# Fitting a minibinder to an inositol-binding protein

This site asks a binder to cover nonpolar patches while accommodating the acidic side chains scattered around them, which are costly to strip of water without a polar partner. The target is an inositol transport system substrate-binding protein from Alphaproteobacteria. The structures and binding effects described here are all computed, not measured.

Target sequence: MRTFLTGAVLAALLGTAAHAETFGVSMALFDDNWQTVLRNNMLDHAASLPDVTLQIEDAGGDISRQQSQIENFIASGVDGMIVLLVDSDSGGAMSATANAAGVPLIFVNLMPPNGDSLPDKQAWVGSDEVLAGTLQATEICKELGGKGDAVMLLGQLGTSGQRGRTEGVHNVLATPECSGIKLVDEQTANYMRTPGLDLMSNWLTSGIQPKAVFANNDEMALGAIRALKAAGVPMDQVIVGGVDATKDALAAMKAGDLDVTVFQNAKGQGVAAIDTMLEITKGEPYEKKTVVPFELVTPANLADYEALN

Starting binder: MLSREDREALEAELREEAVEYLSEVIGGFVKFSDFSEKDQERLINSYVLSQLYFRLRAAAEAAR

Structure prediction before any mutation:
């Protein structure tokens, strides 16, 4: 009995397995709803590829823990790293660490401070945060008829999401059509639902009666909605906007509680991050910056987005 | 994979497309032309980058 076929098949499989790629992934926070969709889409995409394995770690919102994860990935010999930064300003040090070690690095979502000058074998994949704030604010302004008191819940200060989405809102409120909207206060609720509830409750207790609520993300918008409802505010009297188009946010929109969100394409960012990393590790041409579009979501087009995040 | 000249031509085409797109998605109550020139340019460049990724991948697949 001859086993030539078995030997050839085994040799082919061993040859293919010897070139398998392992990527270390550091997520800023596993308990974030949008980041969970991003993580799951990265896992699904890697599973569809014959030679890609992800080692995914939770930074737990801790910069030092994330730095240690990067160092541990390097020490373990990963072929590349994908990082969703806890804090945008920490990205420069991580870029330098990866560059010195010769390990490819892609920043997904949050842009590092050196995002316009990344070294070789590094890239950023994300979305234009200024566009997100611009789309949110133009729709809220339209629904208000260009006037009324408003508040804004900020994401974690210093992140590109907080900076860019806030800038987009401010740019819209500076236009002639929207200058009648008075942003009476803006404070951080760190992208989190419970801090968003607490902040909105404090505004209401202080006597602020907003006609609009701008939130840098859906989680804080959902927290604000809970506070408004607990205070007995009819939701049809306040225009509430978020960003991400998460499943919970779209449910709130269907219920009439959330008026505006902006789709942040988690699958698009995750797929592009892995594909760009593969281009880098294979020595192929790649883009140092990839922008995945934000898209406005209202009740009029909600059905198109319900299954995406 | 595109020559410099071909990439510059694609980028010019995408810039014209960006103005049309941004005027539609922002338009109505607020006009895209009401933003500062700096803000308009930032949003145009963002659109160009978003479309360039897809166009370059499509070109690479067609060449295979």
């Amino acid at each position: 009995m001859r086993t030539f076929l078995t030997g050839a098949v085994l040799a082919a499989l061993l040859g293919t397995a010897a070139h398998a790629e392992t990527f270390g992934v550091s997520m800023a926070l596993f308990d974030d709803n949008w980041q969970t969709v991003l993580r799951n889409n990265m896992l699904d995409h890697a599973a569809s590829l014959p030679d890609v394995t992800l080692q995914i770690e939770d930074a737990g919102g801790d910069i030092s823990r994330q730095q240690s994860q990067i160092e541990n990935f390097i020490a373990s010999g990963v072929d590349g790293m994908i990082v969703l930064l806890v804090d945008s300003d920490s990205g420069g040090a991580m870029s330098a660490t990866a560059n010195a070690a010769g390990v490819p690095l892609i920043f997904v979502n949050l842009m590092p401070p050196n995002g316009d000058s990344l070294p070789d074998k590094q890239a950023w994949v994300g979305s234009d945060e200024v566009l997100a704030g611009t789309l949110q604010a133009t729709e809220i302004c339209k629904e208000l008829g260009g006037k009324g008191d408003a508040v804004m819940l900020l994401g974690q200060l210093g992140t590109s999401g907080q900076r860019g989405r806030t800038e987009g809102v401010h740019n819209v409120l500076a236009t002639p059509e929207c200058s009648g909207i008075k942003l009476v206060d803006e404070q951080t609720a760190n992208y989190m639902r419970t801090p968003g509830l607490d902040l909105m409750s404090n505004w209401l207790t202080s006597g602020i009666q907003p006609k609009a609520v701008f939130a840098n993300n859906d989680e804080m918008a959902l927290g604000a909605i809970r506070a408004l409802k607990a205070a007995g505010v009819p939701m049809d009297q306040v225009i509430v906007g978020g960003v991400d188009a998460t499943k919970d946010a779209l449910a709130a929109m269907k219920a009439g509680d959330l008026d505006v969100t902006v789709f942040q394409n988690a699958k698009g960012q995750g797929v592009a991050a892995i594909d760009t990393m593969l281009e880098i590790t294979k020595g192929e041409p790649y883009e140092k910056k990839t922008v995945v579009p934000f898209e406005l979501v209202t009740p009029a087009n909600l059905a198109d987005y319900e299954a995406l995040n | 994979m595109l020559s410099r000249e071909d990439r510059e031509a694609l980028e010019a085409e995408l810039r014209e497309e960006a103005v049309e797109y941004l005027s539609e998605v922002i338009g109505g109550f607020v006009k895209f032309s009401d933003f500062s020139e700096k803000d308009q340019e930032r949003l145009i460049n963002s659109y160009v980058l978003s479309q360039l990724y897809f166009r370059l991948r499509a070109a690479a697949e067609a060449a295979r």

The binder has 64 residues, so every residue numbered above 100 is the target's. Its first helix and connecting loop lie against the target around T134 and T138, while its second helix runs past D128 toward V291 and E287.

## L22T, I26Y and R42M

The predicted affinity with L22T, I26Y and R42M falls far below that of the starting design, which remains the running best. Originally, L22 and I26 in the first helix graze L131 and rest on T134, respectively, and R42 in the second forms a salt bridge with D128. The candidate has no reliable pose, so its contacts cannot identify a culprit.

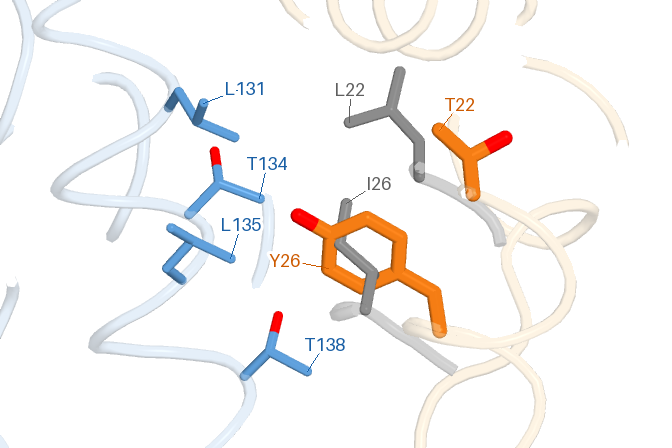
I26Y and L22T near target L131, T134, L135 and T138, with old side chains gray, new ones orange and target residues blue. Only one of the repeated predictions is pictured each time, with dashes for its possible hydrogen bonds; the text follows the consensus of the predictions, so the two can differ.

## D34G, R42Y and Y53W

With D34G, R42Y and Y53W applied, binding is expected to drop sharply. These replacements remove a loop charge near E177, take away D128's partner and enlarge the second-helix ring lying on A272 and T290. No dependable pose emerges to separate their effects, and none is kept.

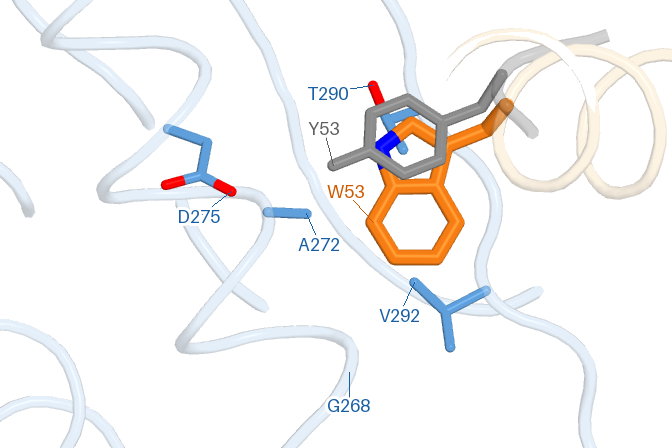
Y53W near target A272, D275 and T290.

## L56R and A60E

The L56R and A60E variant is predicted to bind better and becomes the running best. Late in the second helix, leucine's contact with E287 gives way to an arginine salt bridge with E279. That pairing plausibly outweighs the repulsion from E60, now near the same glutamate, though neither replacement is tested alone.

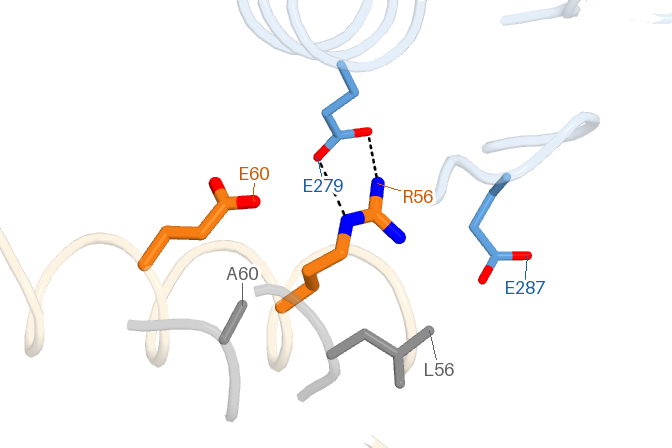
L56R and A60E with target E279 and E287.

## D34N and Y53R

The computed bottom line on D34N and Y53R is improved binding, and both carry forward. In the loop, neutral N34 hydrogen-bonds to E177, where aspartate presented a like charge. R53 exchanges the tyrosine's packing for a salt bridge with E279 and contact with E287. Both changes seem suited to an acidic surface, even though binder R57 loses its bridge to D275.

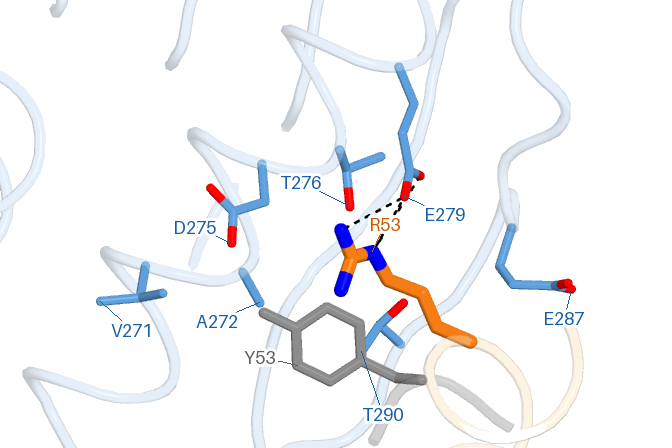
Y53R among target A272, E279, E287 and T290.

## N34R and L49V

Modelled affinity with N34R and L49V declines steeply from the running best. R34 gains a salt bridge to E177, but binder F29, V30 and K31 all lose their contacts with that residue. In the second helix, V49 still touches K289 and V291 but lacks leucine's backbone hydrogen bond to V291. One new charge pair apparently cannot repay these losses.

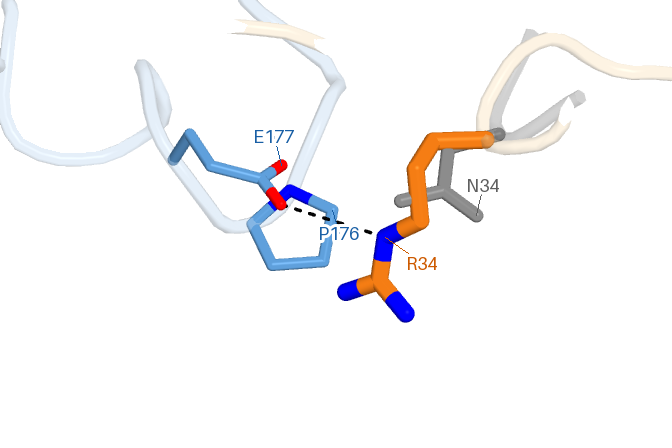
N34R beside target P176 and E177.

## L49Y and R57L

With L49Y and R57L applied, predicted binding is roughly maintained, and the running best stands. Y49 preserves both the packing and the backbone bond. L57 gives up salt bridges to E279 and E284, suggesting that these are dispensable, unless the tyrosine compensates.

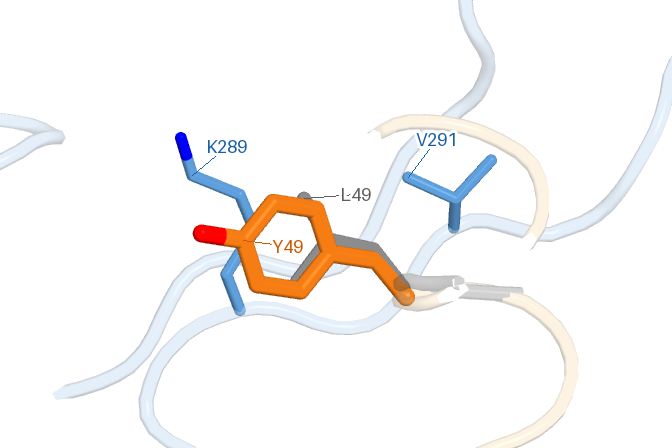
L49Y beside target K289 and V291.

## F35M, L49K and R53K

The F35M, L49K and R53K variant is expected to be far less able to bind. In the loop, F35 spans T134, N171, V172 and T175, whereas methionine reaches only T134. K49 loses the backbone bond and brings a positive charge near K289, while K53 keeps the E279 bridge but leaves E287. Any of these could contribute, and the candidate is dropped.

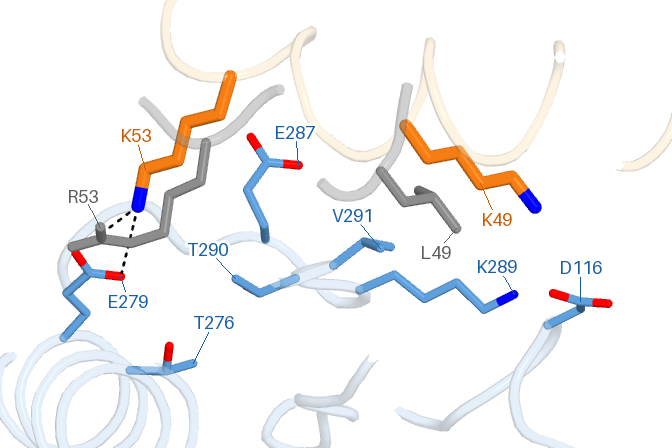
R53K and L49K near target E279, E287, K289 and V291.

## V25L and R53E

For V25L and R53E, the computed verdict is poorer binding. L25, in the first helix, meets L135 more fully than valine does. E53, however, trades the E279 bridge for contact with T290, and binder L49 loses its backbone bond. Reversing a charge beside an acidic patch is the likelier liability, and neither replacement stays.

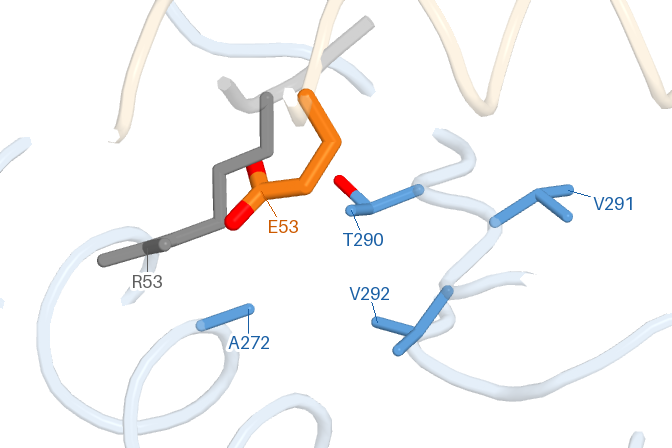
R53E near target A272, T290 and V291, with the old binder laid onto the new pose.

## V30R and R53N

Predicted affinity with V30R and R53N lies far below the running best. Loop residue V30 normally nestles against T138, T175 and E177, where arginine may be too large, and asparagine cannot reproduce R53's salt bridge. Both explanations are tentative because this candidate cannot be placed with confidence.

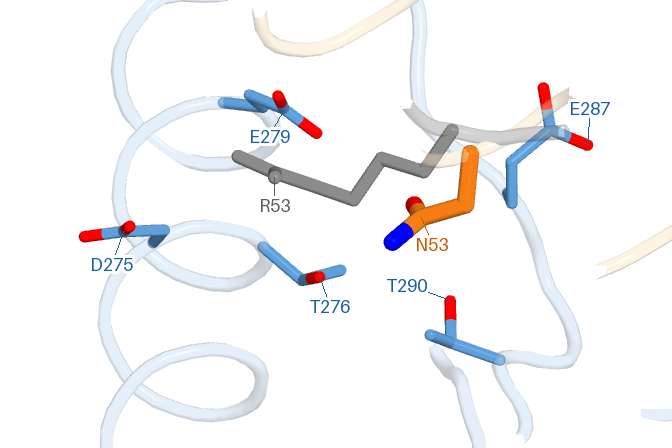
R53N near target D275, E279 and E287, with the variant laid onto the earlier design's pose.

## G28P, E41D and R57K

With G28P, E41D and R57K applied, modelled binding is enhanced, giving a new running best. Positions 28, in the loop, and 41, in the second helix, make no persistent target contact before or after. K57 retains the bridge to E279 but not to E284. The contacts do not explain the gain, although proline might stiffen the loop.

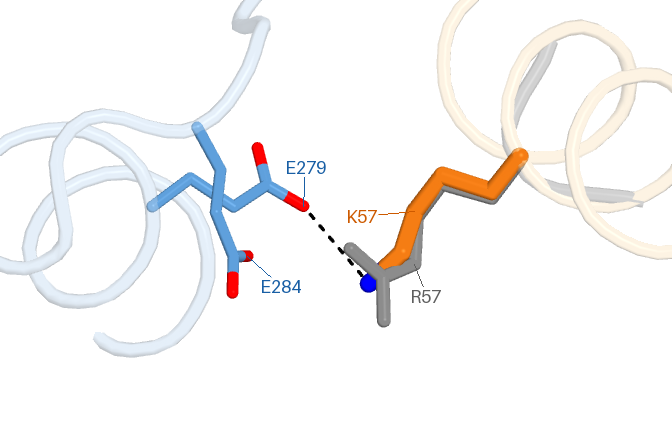
R57K with target E279 and E284.

## R7K and R42S

The R7K and R42S variant is predicted to bind about as well as the running best and is not adopted. K7, in the first helix, preserves the salt bridge to E287. S42 relinquishes both D128 and V130, so R42 may contribute less than its contacts suggest.

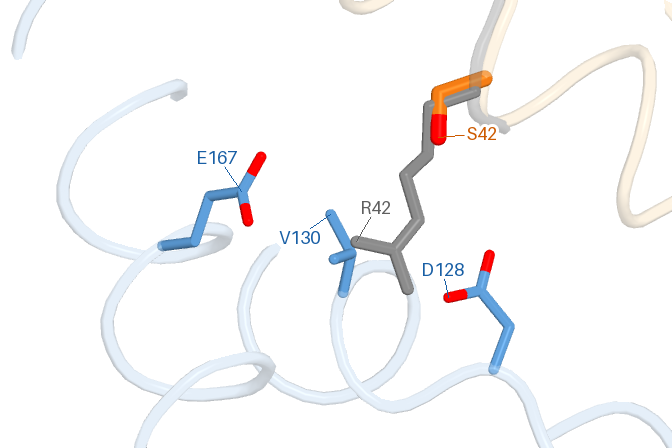
R42S near target D128, V130 and E167.

## V30A, K31R and L52Y

The modelled result for V30A, K31R and L52Y is weaker binding, so the running best holds. Alanine only skims the surface that valine covers, and R31 swaps a backbone hydrogen bond to E177 for a salt bridge. In the second helix, Y52 stays against E287, but binder R7 loses its bridge there. A looser loop fit may be part of the cost.

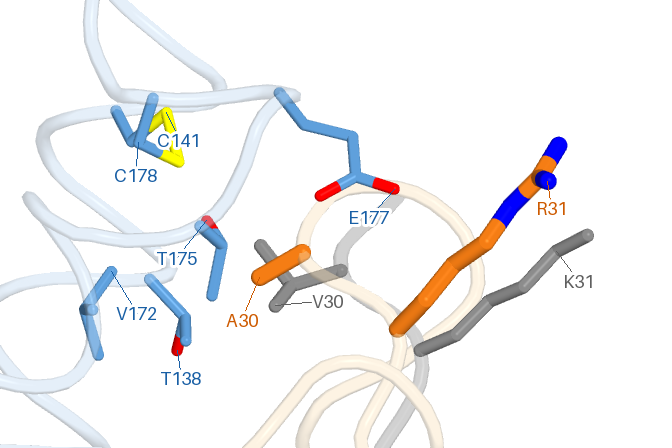
V30A and K31R near target T138, T175 and E177.

## M1Y and D39Q

Computed affinity with M1Y and D39Q shows no real departure from the running best, which is retained. The N-terminal residue rests on P285 either way. Early in the second helix, Q39 keeps the hydrogen bond to N171 and removes a like charge near E167, but binder F35 loses T134, perhaps offsetting that relief.

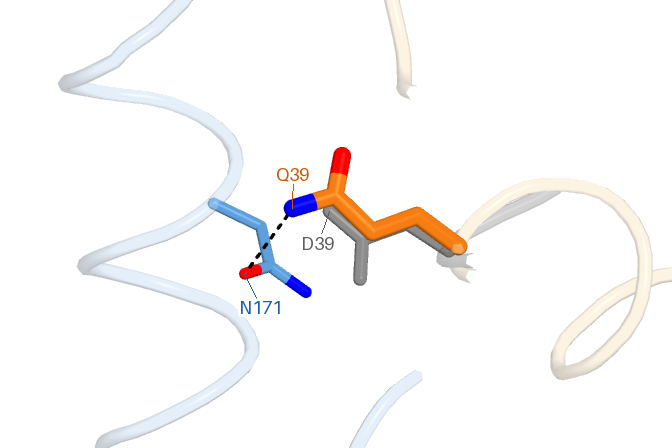
D39Q beside target N171.

## I26Y, R42K and R56H

With I26Y, R42K and R56H applied, binding is expected to be greatly reduced. Y26 adds L135 to isoleucine's contacts, but binder V25 loses it, and K42 pairs with E167 instead of D128. R56, which by now bridges to E287 and hydrogen-bonds to the P285 backbone, becomes a histidine that scarcely reaches either. Binder L49's backbone bond also disappears. Crowding at 26 and lost reach at 56 are both plausible causes.

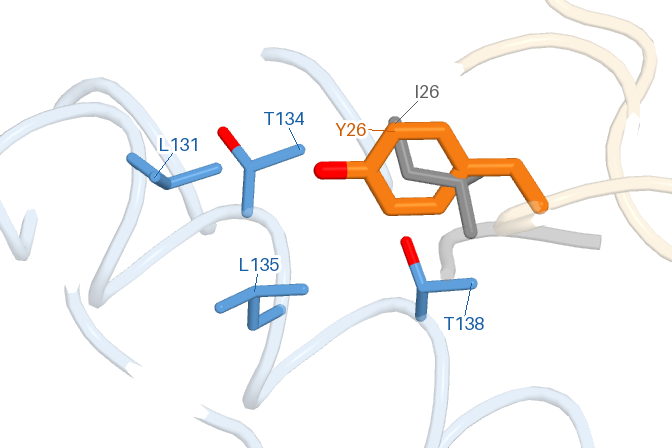
I26Y among target L131, T134, L135 and T138.

## The resulting design and what the target favors

The overall best is the G28P, E41D and R57K candidate, which inherits L56R, A60E, D34N and Y53R. It is predicted to bind far better than the start, with a confidently modelled interface.

Final binder: MLSREDREALEAELREEAVEYLSEVIGPFVKFSNFSEKDQDRLINSYVLSQLRFRRKAAEEAAR

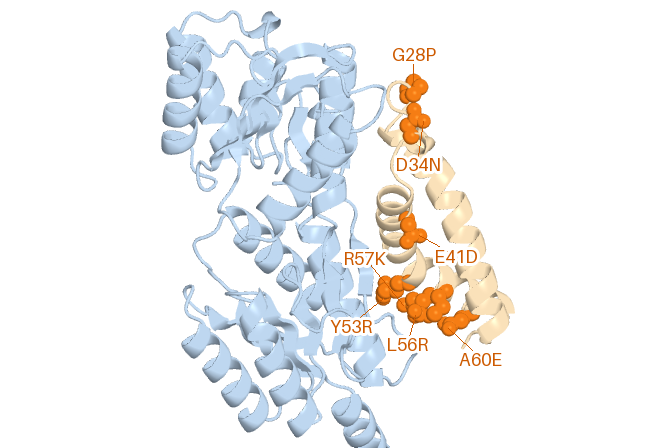
The final complex, with the target pale blue, the binder pale orange and side chains that differ from the start as orange spheres.

The predictions favor nonpolar packing flanked by partners for the target's carboxylates. Binder V25, I26, F29, V30, F35 and L43 cover the region around L131, T134, T138 and C141. Neutral N34 and the K31 backbone engage E177. Position 49 accepts leucine or tyrosine, both preserving the backbone bond to V291, while basic R53, R56 and K57 meet E279 and E287, with the charge at 57 apparently less essential.

Because replacements come in groups, the cautions are inferences. The predictions disfavor tyrosine at 26, resizing V30, losing the ring at 35, lysine facing K289 and an acid at 53. Nor do they reward positive charge everywhere: both candidates that add a salt bridge to E177 also lose existing loop contacts, and both are predicted to bind less well.